Nanobody variants against a Selenomonas PilT domain protein

The target is the PilT protein domain protein from Selenomonas, possibly a single domain of it: MMRILLDTNLLLDYLTEREPFYQAAYRIVLGCKNRDYEGIVAAHSIVDMFYILRKHFTNSERRKLLLAFFEILQVEAVDGEKLCTALKNGMFADFEDCLQVECAKSAAADFIITRNAKDYALSDVPILSPEQFVEKFGG

The starting nanobody, numbered sequentially along its chain: EVQLVESGGGLVQPGGSLTLSCAASGFTSDIIFIAWYRQAPGKKRELVAFITLLGRTYYMDSVKGRFTISRDNAKNSVYLQMNSLRAEDTAVYYCAAGLVNELGNSWGQGTLVTVSS

Predicted structure:
């Protein structure tokens, strides 16, 4: 089964129904739910989403929404080794995005799905936008 | 832009073998993966296998252990070795290239594989 890491912004676009990004995000999350491919999310993305979603949802609602992702996606742990590797990589402009790449590698992801491909220019794991993934691999 | 030329399709008996080739030309440095898709009559096109720039491979479950995707970087070519062929493997096989800055794939013309007695 193809394995894809979904970045924080893709999942936020899905949860907040943010146009014009929602349609591709919805199709990707639906495909993960249907087991057309294996969806992966880094554990630090869960933490980031909990904070960011305070603008849209109550504490109780955010807990329910994020717990539902544990039924749909593999949550990839962030350990000291990943953190250390990401901190040592001075060529990556954004530490948190570098940590996404380390999670993708550890989870054997085939692609990272993100609408911010420029932030992942140095990634060893191939990058696709949500729209590219749907067009290239969707039916 | 990238052009893909497929070859190697044909008629083969059940249990037989066939090798498909996909030769890439043009701006091949933009390729991040090459894939084989297939489409049987009346069915949706489905992903069979792919190989990424770094050599990571994928196979659909029904072909694992029977099909092998490989790359010859010197020839800018990708191969699909198909062994232990079954009637359900009958389809038009398409080579596709995923390019870093394109929305969709670049596609070859397709090559017909028929598995029949």
């Amino acid at each position: 089964m193809m394995r894809i890491l979904l970045d924080t912004n893709l999942l936020l676009d899905y949860l907040t129904e943010r146009e014009p990004f929602y349609q591709a995000a919805y199709r990707i999350v639906l495909g993960c739910k249907n087991r057309d491919y294996e969806g992966i999310v880094a554990a630090h993305s869960i933490v980031d989403m909990f904070y960011i979603l305070r603008k849209h949802f109550t504490n109780s609602e955010r807990r329910k929404l994020l717990l539902a992702f544990f039924e749909i996606l593999q949550v990839e742990a962030v350990d000291g080794e990943k953190l250390c590797t990401a901190l040592k990589n001075g060529m990556f402009a954004d530490f948190e995005d570098c940590l996404q790449v380390e999670c993708a590698k550890s989870a054997a992801a085939d692609f990272i799905i993100t609408r911010n491909a420029k932030d992942y220019a140095l990634s060893d794991v191939p990058i696709l936008s949500p729209e590219q993934f749907v067009e290239k691999f969707g039916g | 832009e990238v052009q893909l030329v497929e070859s190697g399709g044909g008629l083969v008996q059940p249990g037989g073998s066939l090798t498909l080739s996909c030769a890439a030309s043009g701006f091949t440095s933009d390729i991040i993966f090459i894939a084989w898709y297939r489409q049987a009559p009346g069915k949706k096109r489905e992903l069979v296998a792919f190989i990424t720039l770094l050599g990571r491979t994928y196979y659909m479950d029904s072909v694992k252990g029977r099909f092998t995707i490989s790359r010859d970087n010197a020839k800018n070519s990708v191969y699909l070795q198909m062994n232990s062929l079954r009637a359900e493997d009958t389809a038009v096989y398409y080579c596709a290239a995923g390019l870093v800055n394109e929305l969709g794939n670049s596609w070859g013309q397709g090559t017909l594989v028929t598995v029949s007695s």

Every structure and binding outcome here is a computed prediction, with no laboratory measurement behind it.

Q: The nanobody's Y59 sits in CDR2 and has no consistent contact with the target. What does Y59->D do?

A: The mutant is level in silico with its parent, the best design so far, so the start keeps that role. D59 makes no steady contact either. Elsewhere some packing is traded, with the binder's I32 gaining target P126 and L128 and its F50 losing target D110 and F111. Position 59 probably matters little because it lies outside the interface.

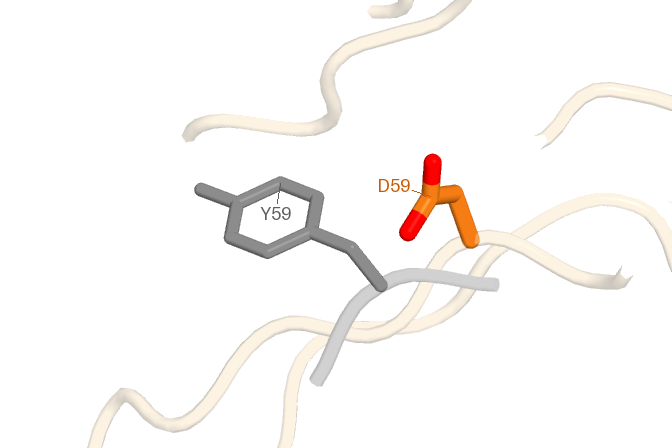
Y59->D, with the old side chain gray and the new one orange; target residues, blue in the close-ups, are too distant to appear here. Only one of the repeated predictions is pictured each time, with dashes for its possible hydrogen bonds; only those that persist from model to model count as bonds in the text.

Q: Next door, the binder's Y58 rests against target M1 and M2. How does Y58->I fare?

A: Predicted binding is about the same, and the parent stays. I58 keeps M2 but no longer reaches M1, and a few other packing contacts shift. The methionines appear not to need an aromatic ring as their partner.

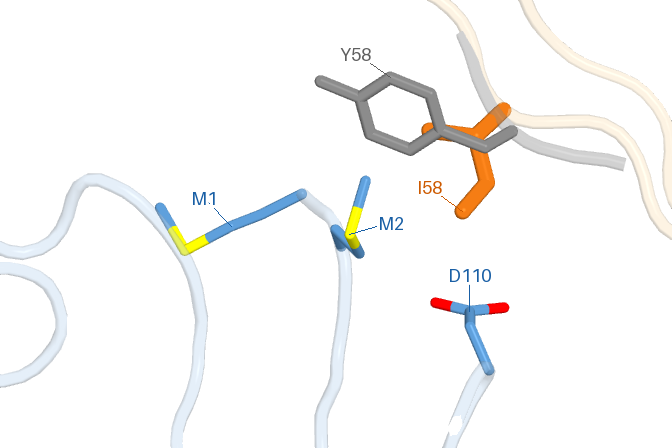
Y58->I beside target M1, M2 and D110.

Q: In CDR1, F33 lies against target F111, K136 and F137. In CDR3, V100 makes a backbone hydrogen bond to target Q132. What comes of F33->V + V100->W?

A: This mutant is far less likely to bind, by the model, and is dropped. It cannot be placed reliably on the target. Valine may be too short to fill the space beside the target's phenylalanines, or tryptophan may crowd CDR3, but the pair does not separate these possibilities.

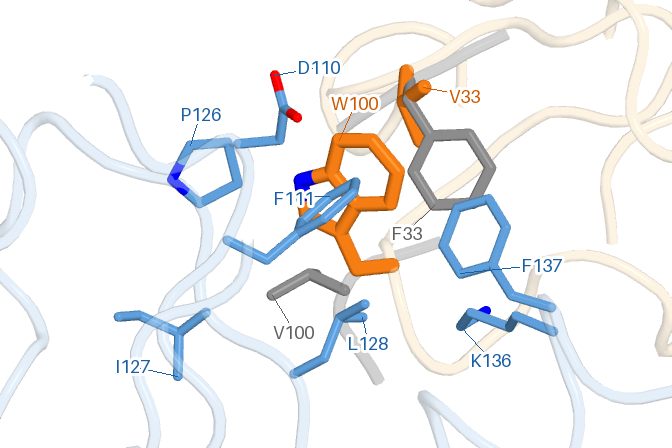
F33->V + V100->W laid onto the parent's pose, with target residues including F111, P126, K136 and F137.

Q: The binder's Y58 touches target M1 and M2, while L103 in CDR3 lies along the target helix at E131, Q132 and E135. What about Y58->V + L103->Q?

A: The predicted effect is negative, so neither replacement is kept. V58 still meets both methionines, but Q103 only grazes the helix and nearby target S129. Leucine can pack against the carbon stems of polar side chains, which glutamine may do less well. Since position 58 tolerates isoleucine, L103->Q is the likelier cause, though it is not tested alone.

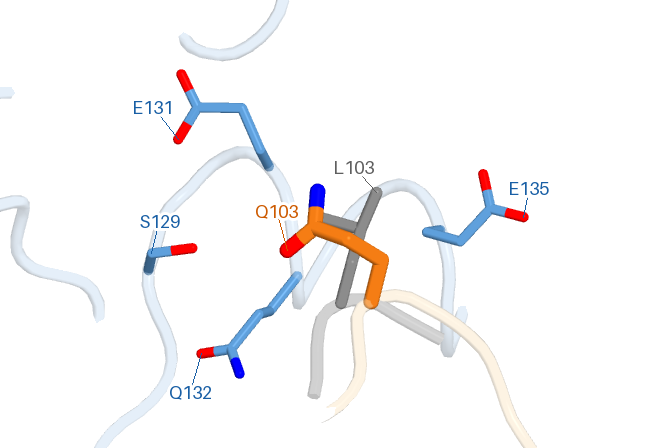
L103->Q near target S129, E131, Q132 and E135.

Q: F50 in CDR2 spans target M2, D110, F111 and F137, and the backbone of L99 in CDR3 hydrogen bonds to target K136. How does F50->L + L99->F compare?

A: It underperforms badly in silico and is set aside. With no dependable pose, there are no new contacts to read. Leucine may cover this largely hydrophobic patch less fully than a flat ring, and a bulkier residue at 99 could also disturb CDR3.

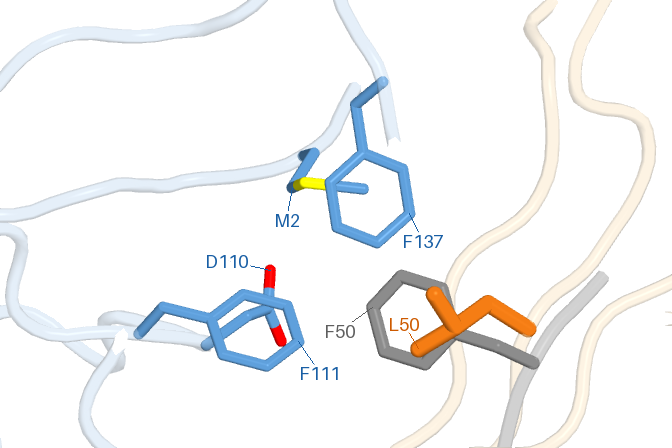
F50->L among target M2, D110, F111 and F137.

Q: In CDR3, G104 hydrogen bonds through its backbone to target K136, while N105 leans on that lysine and bonds to its backbone. What happens with G104->S + N105->D?

A: The mutant is expected to be a much weaker binder, and the parent stands. No convincing complex emerges. Serine may restrict a backbone shape that glycine allows, and aspartate lacks asparagine's side-chain hydrogen bond donor. Either could contribute, and putting a negative charge near the lysine does not appear to compensate.

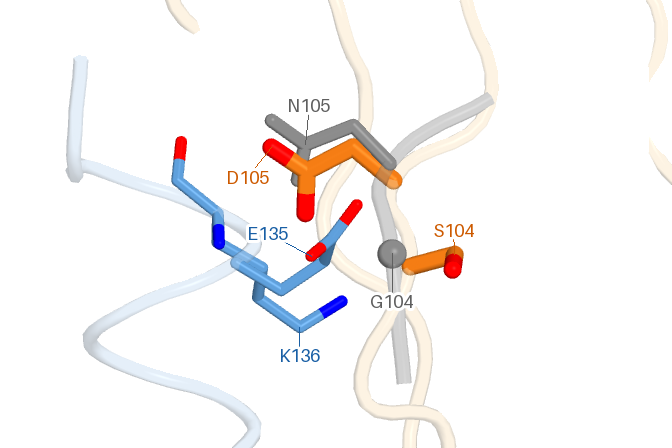
G104->S + N105->D laid onto the parent's pose, beside target E135 and K136.

Q: R56 in CDR2 forms a salt bridge with target D110, touches target A108 and hydrogen bonds to its backbone. The binder's L103 covers target E131, Q132 and E135. What is the effect of R56->L + L103->S?

A: The predicted effect is strongly negative, and the pair is discarded. The binding pose becomes uncertain. Leucine cannot supply arginine's charge or side-chain hydrogen bonds, and serine offers the helix little surface, so the mutant plausibly loses its hold in both places.

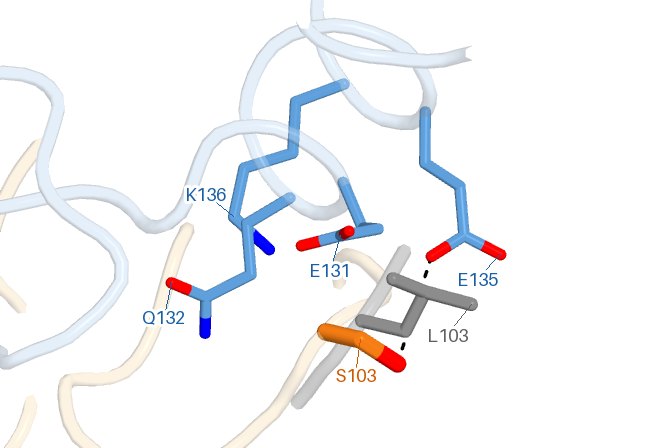
L103->S facing target E131, Q132, E135 and K136.

Q: The binder's N105 packs against target K136 and hydrogen bonds to its backbone. What does N105->Q do alone?

A: By the model, binding becomes far less likely, so N105 stays. The mutant has no reliable placement on the target. Glutamine carries the same amide on a chain one carbon longer, and in this parent the extra reach and flexibility may leave that polar group poorly seated. A chemically conservative replacement can still have a large predicted cost.

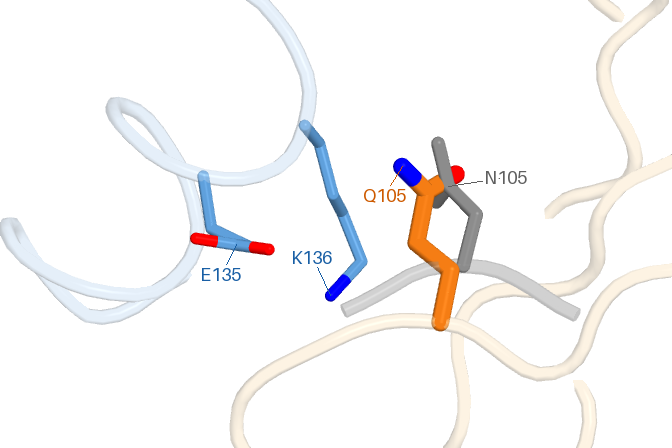
N105->Q next to target E135 and K136.

Q: T52 in CDR2 touches target P126, and the binder's G104 makes a backbone hydrogen bond to target K136. Where does T52->S + G104->R land?

A: It falls far below the parent in silico and is not carried forward. The model settles on no trustworthy pose. Serine removes a methyl group that may help packing, while arginine adds a long side chain where there was none. Both mutants that replace G104 do poorly, which suggests a need for glycine, but each carries a second replacement.

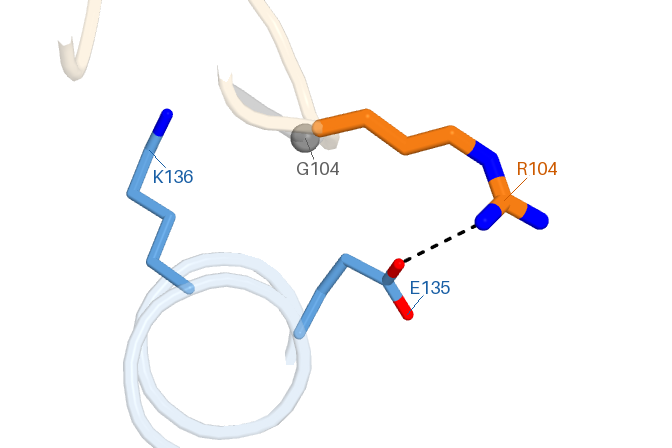
G104->R alongside target E135 and K136.

Q: I32 in CDR1 only brushes target I127 and L128. Does I32->L change anything?

A: The predicted effect is neutral, and the parent keeps I32. L32 makes the same glancing contacts. Such a loose fit probably does little to distinguish two hydrophobic side chains of equal size.

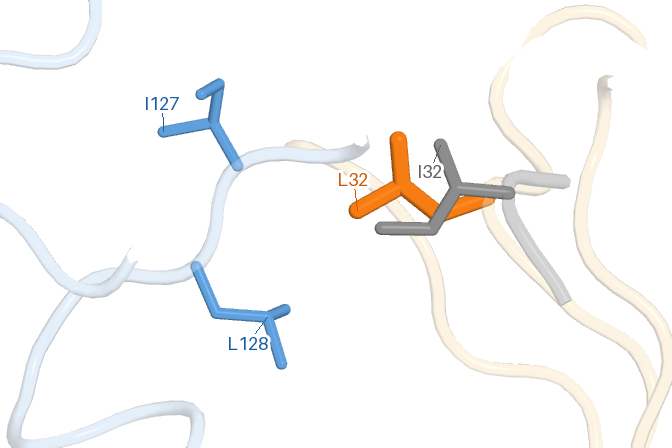
I32->L near target I127 and L128.

Q: L53 in CDR2 has no regular contact with the target. What follows from L53->N?

A: The mutant outperforms the parent by a wide margin in silico and becomes the new parent. N53 makes only faint contact with target P126, too little to explain the gain. Asparagine might favor a useful CDR2 turn or suit an exposed position better than leucine, but both ideas are conjecture.

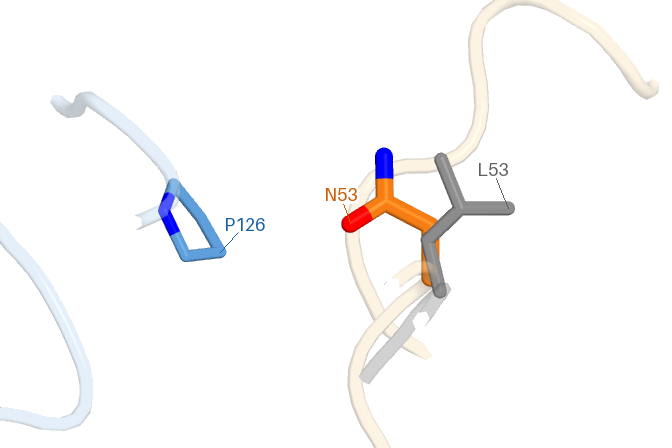
L53->N with target P126.

Q: With N53 in place, the binder's L54 touches target D124, and its Y58 lies against target M1 and M2. How does L54->V + Y58->M do?

A: It is expected to be a stronger binder, and both replacements join the parent. V54 sits against target P126 instead of D124, while M58 holds on to both methionines. A proline ring is plausibly a better partner for a hydrophobic side chain than a charged aspartate, and flexible methionine may adapt well to the target's N-terminus. Neither replacement can be credited alone.

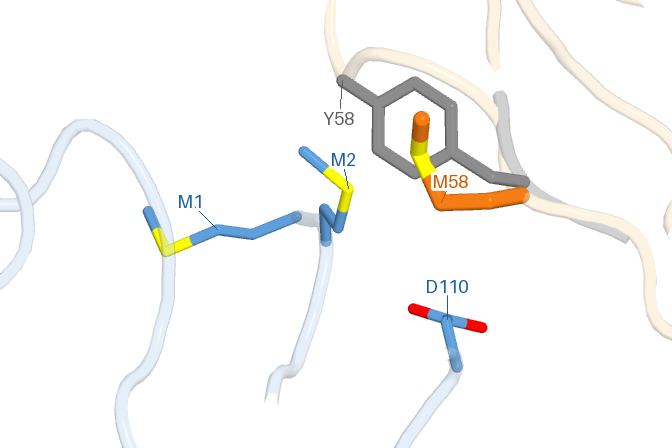
Y58->M beside target M1, M2 and D110.

Q: The binder's F50 contacts target M2, D110, F111 and F137. Its R56 pairs with the charge of D110, and both touches and hydrogen bonds to target A108. What does F50->Y + R56->K bring?

A: This mutant is more likely to bind, by the model, and takes over as parent. Y50 retains the ring's packing and adds a hydrogen bond to target D110. K56 preserves the salt bridge and the bond to the A108 backbone, and now lies along target A108, A109 and D110. Together they seem to engage this loop more fully while keeping the hydrophobic patch covered, though their separate shares are unknown.

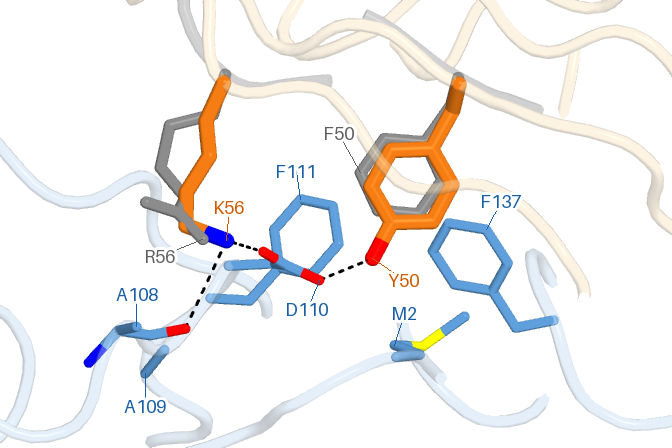
F50->Y + R56->K with target M2, A108, A109, D110, F111 and F137.

Q: The binder's Y50 now hydrogen bonds to target D110 and packs against it, M2, F111 and F137. Its T52 meets target F111 and P126. What about Y50->M + T52->L?

A: Much weaker binding is predicted, so the parent is retained. M50 keeps only F111 and F137, losing M2 and D110 along with the hydrogen bond. L52 touches D110 and F111 but leaves P126. The binder's L47, V54 and K56 also lose their packing on target F137, P126 and A108, respectively. As with the mutant containing F50->L, the result fits a preference for a ring at 50, although the larger residue at 52 could also push CDR2 out of place.

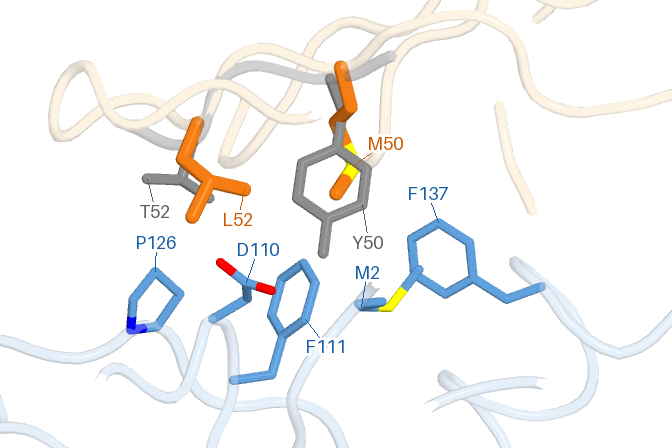
Y50->M + T52->L among target M2, D110, F111, P126 and F137.

Q: Back in CDR3, V100 bonds through its backbone to target Q132, and N105 rests on target K136 and bonds to its backbone. How does V100->R + N105->Y fare?

A: It is about as likely to bind as the parent, by the model, and is not adopted. R100 keeps the backbone bond, which needs no particular side chain. Y105 still rests on K136 but loses the hydrogen bond. The loop's other bonds rearrange: the binder's L99 switches from target K136 to Q132, and its L103 gains a backbone bond to K136 as G104 loses one.

So neither added size nor a lost hydrogen bond fully explains the N105->Q result. A tyrosine ring against the lysine may compensate, or R100 or the improved CDR2 may make the change easier to absorb.

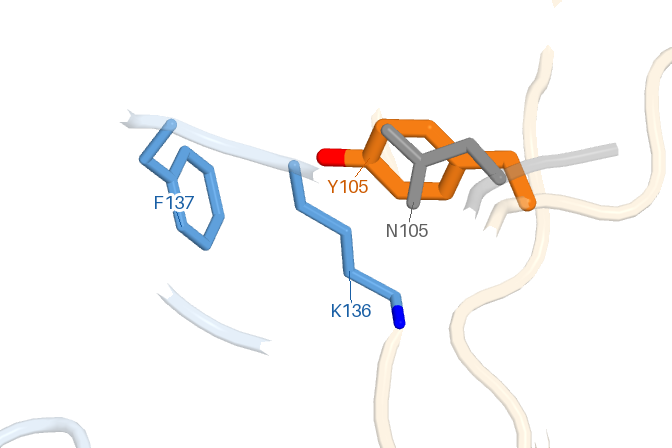
N105->Y next to target K136 and F137.

The best design overall carries F50->Y + L53->N + L54->V + R56->K + Y58->M, all in CDR2. It far outperforms the start in silico, and its interface is predicted with confidence.

Its sequence is: EVQLVESGGGLVQPGGSLTLSCAASGFTSDIIFIAWYRQAPGKKRELVAYITNVGKTMYMDSVKGRFTISRDNAKNSVYLQMNSLRAEDTAVYYCAAGLVNELGNSWGQGTLVTVSS

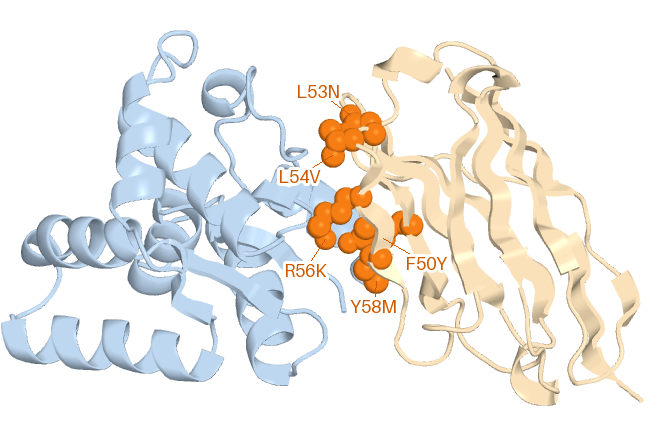
The whole final complex, with the target pale blue, the binder pale orange and the side chains that differ from the start as orange spheres.

What the predictions favor for this target is aromatic cover over its F111 and F137, with polar contacts on either side. The binder's F33 and Y50 supply the rings, supported by I32, L47 and T52. Toward target A108 to D110, the preferred combination is a tyrosine at 50 that can hydrogen bond to the aspartate and a positive side chain at 56. Near target P126, the predictions favor compact residues at 52 and 54, and above all asparagine at 53, the only gain traced to a single replacement. Position 58 accepts several hydrophobic side chains against the target's N-terminal methionines.

Along the target helix, the modelled hold comes from CDR3 backbone hydrogen bonds to target Q132 and K136, bonds from the binder's framework Y37 and its N105 to the K136 backbone, and packing by its L103. Leucine at 103, glycine at 104 and asparagine at 105 are the safest choices, although tyrosine at 105 is tolerated alongside R100 in the best design.

The clearest replacement to avoid is N105->Q. On the less direct evidence of paired replacements, the predictions also disfavor removing the binder's rings at 33 or 50, losing the charge at 56, making 103 polar or giving 104 a side chain.